# Mutating a minibinder against an archaeal PaREP1/PaREP8 protein

The target was an archaeal PaREP1/PaREP8 family protein from Thermoproteaceae.

Target sequence: MDIKYSREELALFASGYGVVTAIRQLAKTMASPAKCGVYISAVDMYRIAERLGIAAMPRNDRQWFFEEVMKTAFDAEKLPQLLAELRQLVKSRLEELSALTRQYPRSGRFLEWSLNRGQELLRRIDDVERAYMRFLSYKAKL

Starting binder: MSEEELKKKFKSIFKDFEDKEEVEDFLMILLKLFQQFMEDDDDGDDDDVMELFFKLLRRFLKHVAKDDKKARKIFDKLVELFKEFFKDLKKKQ

Backbone model:
């Protein structure tokens, strides 16, 4: 397999720049229910961090807090476990929405937007995981 | 304001709409979502929760209202109604 990246690009990937960029994008989307269709509280993230032994202090800026927890997990080599917890949380929120569409079928279609945005949020989580796997791959080459 | 008062005022706002079962189902969806969000008791997040509610409400009104002017008038009434309901409910916690 041919190497597609310059030395500068490989050094950038090995630095973790791609992971931090993906974390920032995920935190921004996750902190805006009007964008991601579901609500994830600072308490939700705090409890995940607590279960993983990640030091965290909830603050009133949820975007900042989410970003800091994920960066801390990255530095502590616990990012995959954090992403797995987040994925389960988002899936749980989506199942709650799906249950409402079944319980109230006359207006369930108005949750379709939220369900679609929440599925996109799952894909954003996958983006962070892919960036992390790439980081590990390039770090192993140096 | 009680949940019963909310339901009565909500239905009154939509009294001229054909599909009253659709309107009632939508109200119940919003109330169930609100109950879920209130369990977290997060002081910093009320505006974000309300923005989601307003987004869903705007999408609903775009579907059921025939006239943008009427839809805006109804939206403004509902925003005020739900803000009052959520404020009163939060005080009682």
């Amino acid at each position: 397999m041919d190497i597609k990246y310059s030395r500068e690009e490989l050094a950038l990937f090995a630095s973790g720049y791609g992971v931090v960029t993906a974390i920032r994008q995920l935190a921004k989307t996750m902190a805006s229910p009007a964008k991601c269709g579901v609500y994830i509280s600072a308490v939700d993230m705090y409890r995940i961090a607590e279960r993983l032994g990640i030091a965290a202090m909830p603050r009133n800026d949820r975007q900042w807090f989410f970003e800091e927890v994920m960066k801390t997990a990255f530095d502590a080599e616990k990012l995959p476990q954090l992403l797995a917890e987040l994925r389960q949380l988002v899936k749980s929120r989506l199942e709650e929405l799906s249950a409402l569409t079944r319980q109230y079928p006359r207006s369930g279609r108005f949750l379709e937007w939220s369900l679609n945005r929440g599925q996109e949020l799952l894909r954003r989580i996958d983006d962070v995981e892919r960036a992390y796997m790439r980081f590990l791959s390039y770090k192993a080459k140096l | 304001m009680s949940e019963e008062e909310l339901k009565k005022k909500f239905k009154s706002i939509f009294k001229d709409f054909e599909d009253k079962e659709e309107v009632e189902d939508f109200l119940m969806i919003l109330l169930k979502l609100f109950q879920q969000f209130m369990e977290d008791d997060d002081d910093g997040d009320d505006d974000d929760v309300m923005e989601l509610f307003f987004k869903l409400l705007r999408r609903f009104l775009k579907h059921v209202a025939k006239d943008d002017k009427k839809a805006r008038k109804i939206f403004d009434k509902l925003v005020e109604l739900f803000k009052e309901f959520f404020k009163d409910l939060k005080k009682k916690q």

All structures and effects on binding came from computed models of the complex, not from measurement.

## Candidate 1: M28L, I29W, K55Y, F60S

With M28L, I29W, K55Y and F60S, predicted affinity decreased sharply. In the binder's helix 2, M28 and I29 had rested against target Y104, while in helix 3, K55 and F60 had met target W113 and F110. The variant could not be placed reliably. Crowding at 29 or losing the ring at 60 were plausible causes, but neither was isolated.

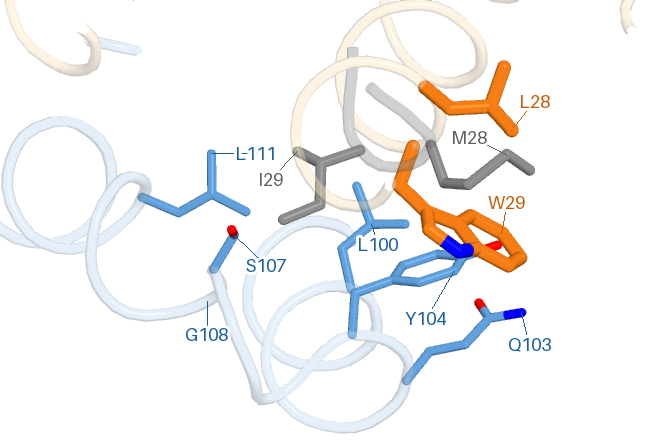
I29W and M28L overlaid on the earlier pose near target Y104 and L111, with old side chains gray, new ones orange and target residues blue. Only one of the repeated predictions is pictured each time, with dashes for its possible hydrogen bonds; a bond that most other predictions lack is treated as absent in the text.

## Candidate 2: K55R

K55R left computed binding about level. Arginine kept the positive charge and the contact with target W113, and also reached target A34, but a few contacts elsewhere lapsed. The starting design remained the running best.

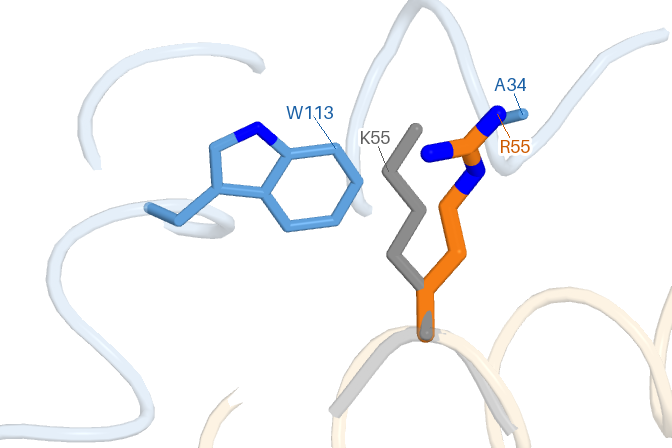
K55R beside target A34 and W113.

## Candidate 3: F26Q

F26Q was expected to hurt badly. This helix 2 phenylalanine had lain against target S107 and F110, with a backbone hydrogen bond to S107. Glutamine gave no trustworthy placement, suggesting that the patch needed a hydrophobic partner.

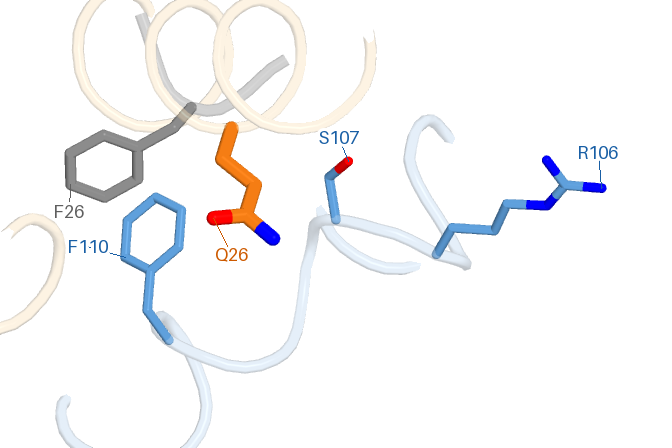
F26Q near target R106, S107 and F110.

## Candidate 4: D42W

Predicted affinity hardly moved with D42W, in the loop between binder helices 2 and 3. The aspartate's hydrogen bond to the backbone of target A42 went, and tryptophan only grazed target V43, apparently finding little surface to bury.

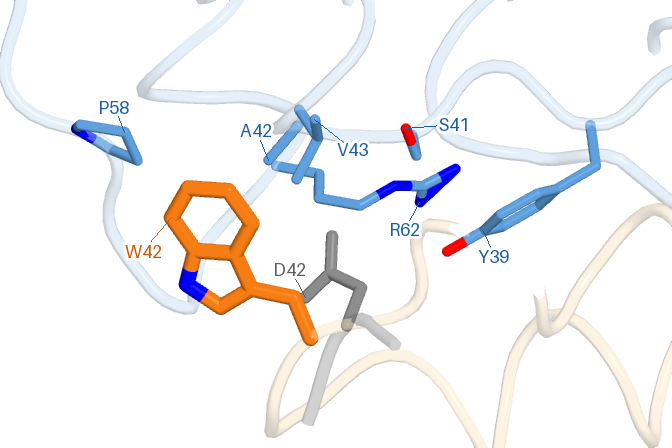
D42W near target A42 and V43.

## Candidate 5: F60W

F60W made little difference to computed binding. The larger ring still lay against target F110, although binder L56 lost touch with target L111. A second hydrophobic aromatic seemed able to do the same job.

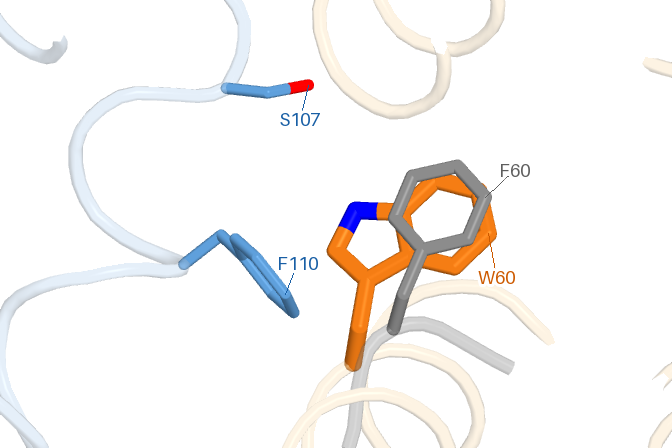
F60W beside target S107 and F110.

## Candidate 6: F26D, D48E, L52F, F60Y

Computed binding went down steeply with F26D, D48E, L52F and F60Y, and no dependable complex emerged. Binder D48 had formed a salt bridge with target R62, and binder L52 had covered target P33 and G37. Given F26Q, a charge at 26 was a natural suspect, though any of the mutations could have contributed.

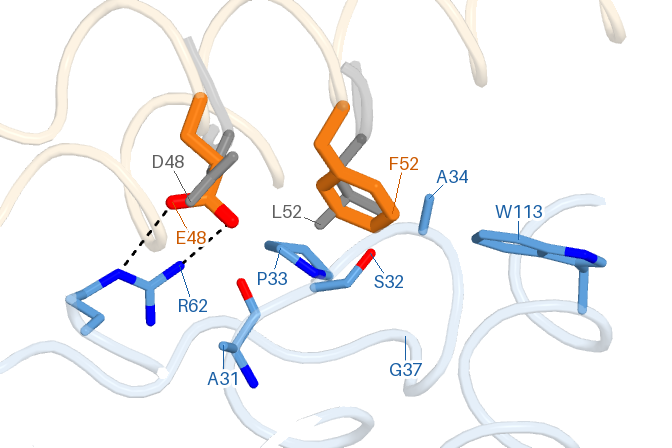
L52F and D48E near target P33, G37 and R62.

## Candidate 7: F26M

F26M decreased predicted affinity, though less severely than F26Q. Methionine still touched target S107 and F110, but the backbone hydrogen bond to S107 disappeared. A flexible hydrophobic chain appeared to be only a partial substitute for the flat ring.

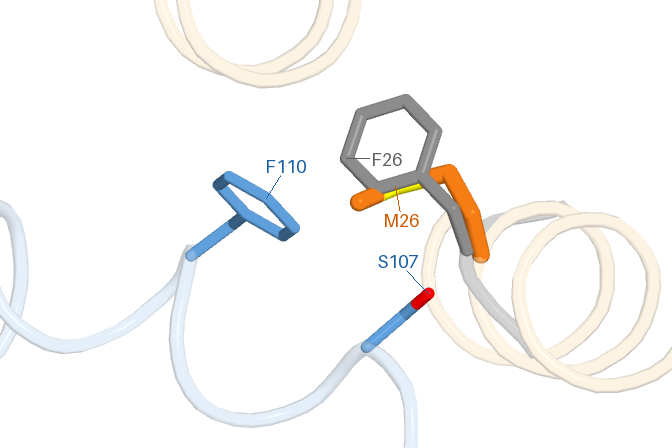
F26M beside target S107 and F110.

## Candidate 8: D40E

D40E, at the end of binder helix 2, had no clear effect on computed binding. The aspartate had sat near the negative charge of target D44, and glutamate did too, presumably leaving any repulsion in place.

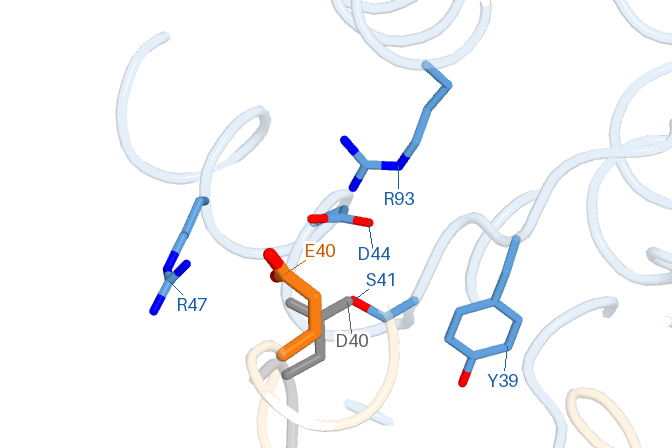
D40E near target S41, D44 and R93.

## Candidate 9: E22Y, K32F, L33M, K55I

Together, E22Y, K32F, L33M and K55I were expected to hurt. Binder position 22 lost its salt bridge to target R109, and 32 lost target Y104. Position 33 moved from target L100 to L97 and L111, while 55 added target A34. Binder D25 also let go of target R106, which may have mattered, but no single mutation could be blamed.

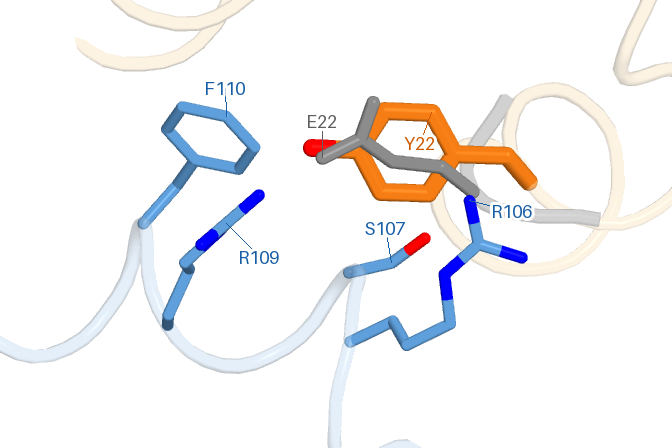
E22Y among target R106, S107, R109 and F110.

## Candidate 10: F26P

F26P sent computed binding far down, leaving the binder's position uncertain. Proline removed the aromatic ring that had met target S107 and F110 and, lacking a backbone NH, probably disturbed helix 2 as well.

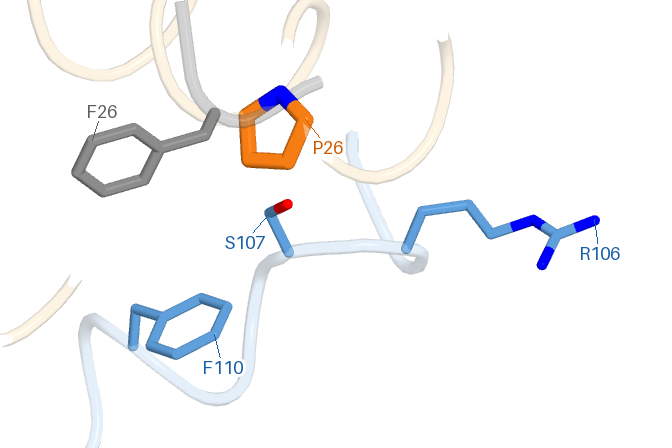
F26P overlaid on the earlier pose near target S107 and F110.

## Candidate 11: E22V

Predicted affinity increased with E22V, which became the running best. Early in helix 2, valine kept the contact with target R106 and the backbone hydrogen bond to target S107, but gave up the salt bridge to target R109. Other polar contacts vanished too, so the contacts did not explain the gain. A compact nonpolar group may simply have cost less to bury.

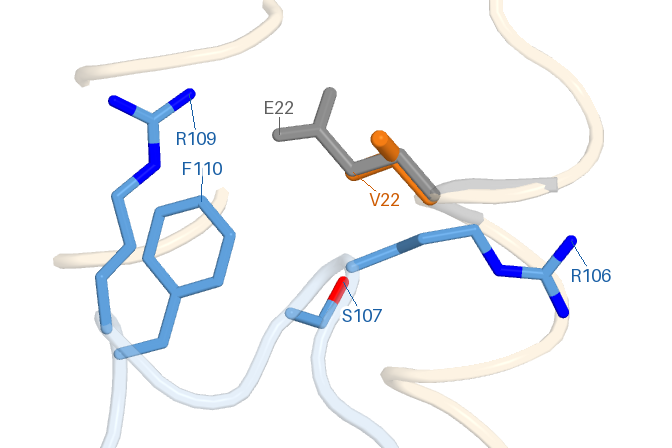
E22V among target R106, S107, R109 and F110.

## Candidate 12: E21Y, D25S, Q36E, V49K

Adding E21Y, D25S, Q36E and V49K greatly decreased predicted affinity, and no convincing arrangement was found. Binder E21 and D25 had both formed salt bridges with target R106, binder Q36 had brushed target E96, and binder V49 had leaned on target Y39. Stripping the acids from around the arginine or introducing either new charge could have been responsible.

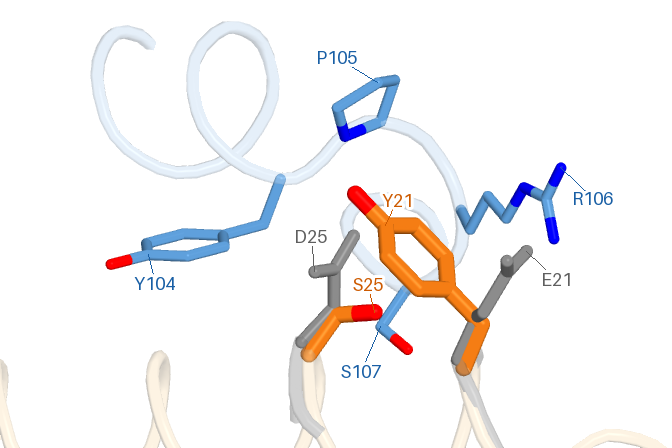
D25S and E21Y near target Y104 and R106.

## Candidate 13: D40Y

D40Y was expected to help and was carried forward. In the running best, the aspartate had only skimmed target S41 and V43. Tyrosine lay along target R93 and hydrogen-bonded to target E96. Since glutamate had done little here, the benefit probably came from a neutral ring with a hydroxyl rather than from length alone.

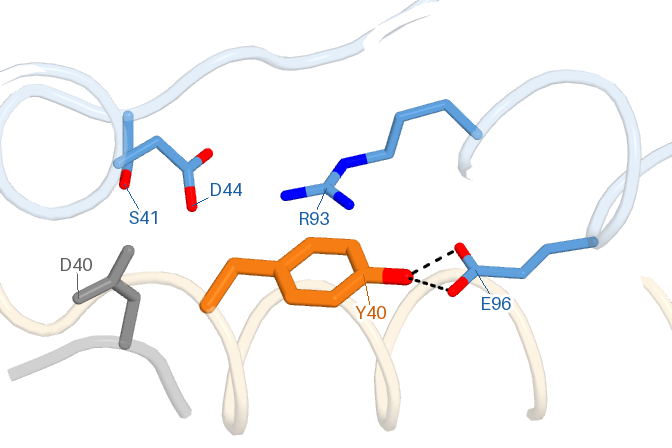
D40Y near target R93 and E96, with the old binder overlaid on the new pose.

## Candidate 14: R59I

Computed binding went up with R59I, which joined the running best. Both side chains met target W113 from helix 3, and binder F26 regained a backbone hydrogen bond to target S107 that had lapsed with D40Y. Isoleucine may have offered the indole a firmer hydrophobic surface than flexible, charged arginine.

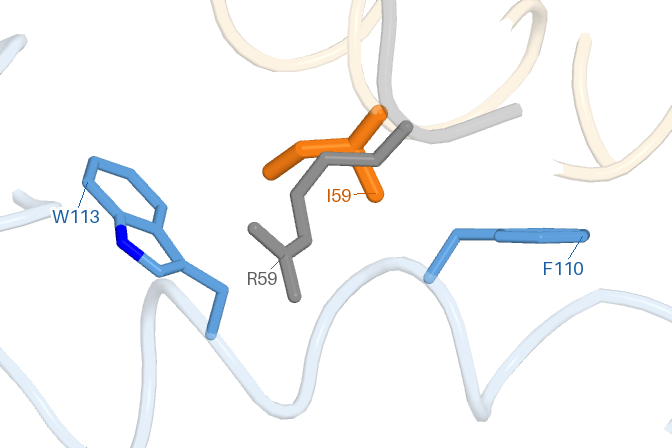
R59I beside target F110 and W113.

## Candidate 15: F60E

F60E caused a large decrease in predicted affinity. Glutamate still reached target F110, but the binder shifted, and its I29 and F37 lost target L111 and Y39, respectively. As tryptophan had been tolerated, the likely problem was replacing a ring with a charge at a hydrophobic patch.

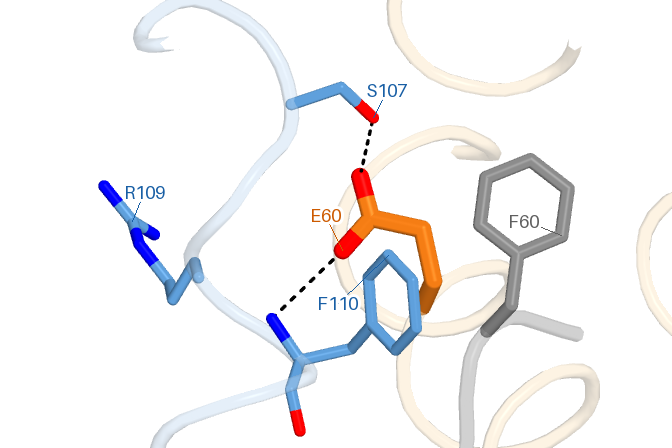
F60E near target S107, R109 and F110.

## Candidate 16: D42P, D45E, V49A, H63D

The combination of D42P, D45E, V49A and H63D increased predicted affinity, and all were kept. In helix 3, binder D63 replaced histidine's hydrogen bond to target R109 with a salt bridge, and binder A49 still touched target Y39. In the loop, binder P42 stayed at the fringe of target V43, and binder E45 disengaged while its neighbour D46 took over hydrogen bonding to target Y39. The new charge pair or the rearranged loop could have helped, but their effects were not separated.

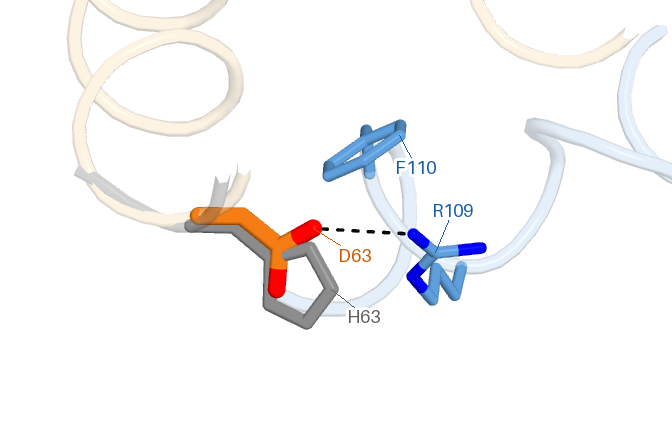
H63D beside target R109 and F110.

## Candidate 17: D25E

With D25E, computed binding held steady, and the mutation was not kept. From helix 2, glutamate preserved the contacts with target Y104 and R106, including the hydrogen bond to the R106 backbone. An added bond to the backbone of target S107 brought no evident benefit.

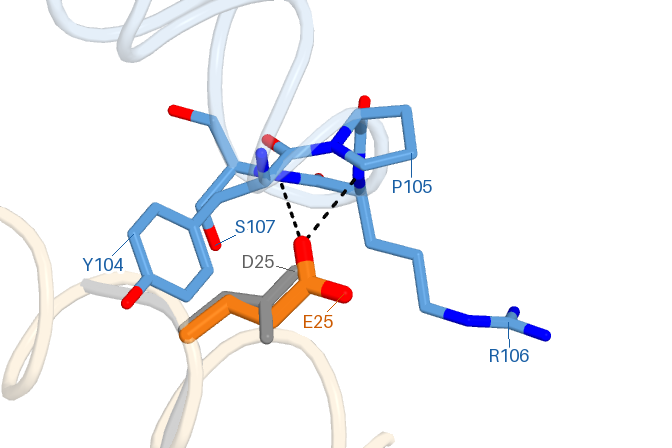
D25E near target Y104, R106 and S107.

## Candidate 18: D25F

D25F was expected to hurt severely. The binder adopted another orientation, with its residue 25 against target P33 and W113 instead of Y104 and R106. A phenyl ring cannot take over a carboxylate's hydrogen bond, so the acid had probably helped set the binder's register.

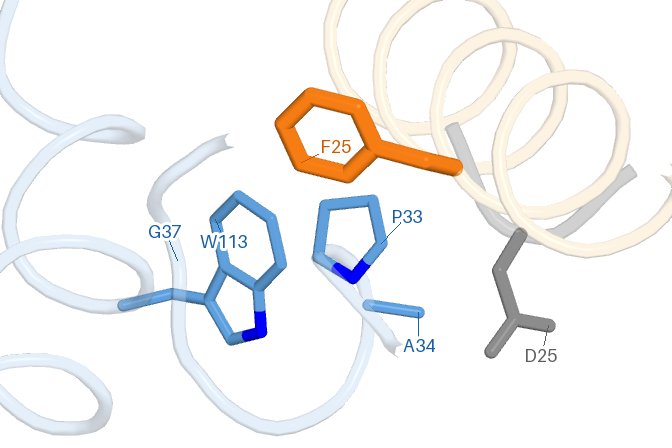
D25F near target P33 and W113, with the old binder overlaid on the new pose.

## Candidate 19: K32N

K32N left predicted affinity essentially unchanged, and the running best stood. Still touching target L100 from helix 2, asparagine exchanged lysine's packing against target Y104 for a hydrogen bond, apparently an even trade.

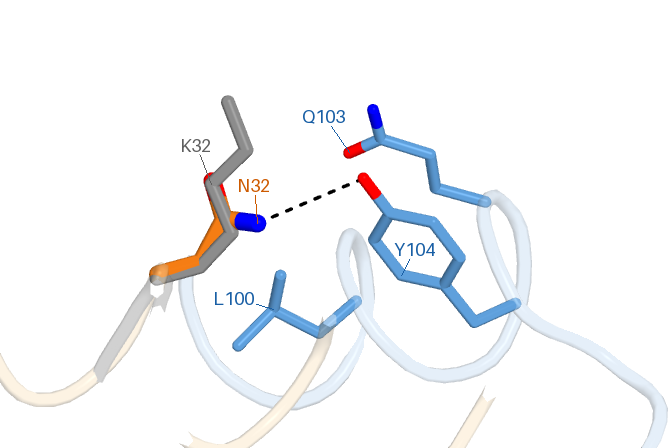
K32N beside target L100, Q103 and Y104.

## What this target wants from a binder

The overall best was candidate 16, carrying E22V, D40Y, D42P, D45E, V49A, R59I and H63D. Its computed binding was far above the starting design's, and its interface was modelled with confidence.

Final binder: MSEEELKKKFKSIFKDFEDKEVVEDFLMILLKLFQQFMEYDPDGEDDDAMELFFKLLRIFLKDVAKDDKKARKIFDKLVELFKEFFKDLKKKQ

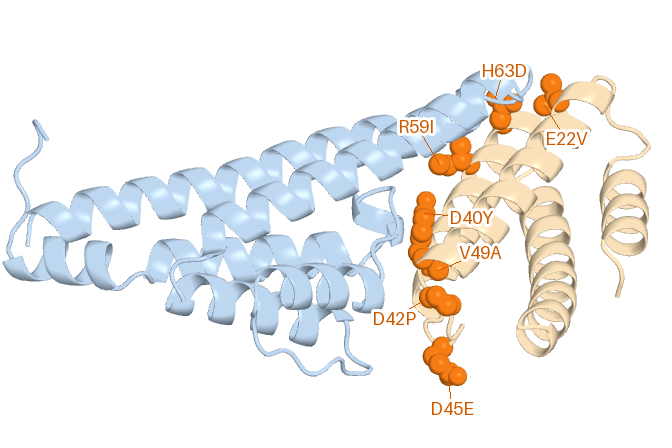
The final complex, with the target pale blue, the binder pale orange and side chains that differ from the start as orange spheres.

The predictions favored a hydrophobic binder face over target S107, F110, L111 and W113. That meant phenylalanine at binder 26, phenylalanine or tryptophan at 60, valine at 22 and isoleucine at 59, with binder I29 and L56 alongside.

Around that face, they favored an acid at binder 25 for the backbone of target R106, and tyrosine at 40 for target R93 and E96. Binder acids at 21, 48 and 63 paired with target R106, R62 and R109, respectively, though none was tested alone. Binder positions 32, 42 and 55 tolerated the single mutations tried.

The predictions argued against replacing binder F26, even with methionine, putting an acid at 60, or trading the acid at 25 for a hydrophobic ring.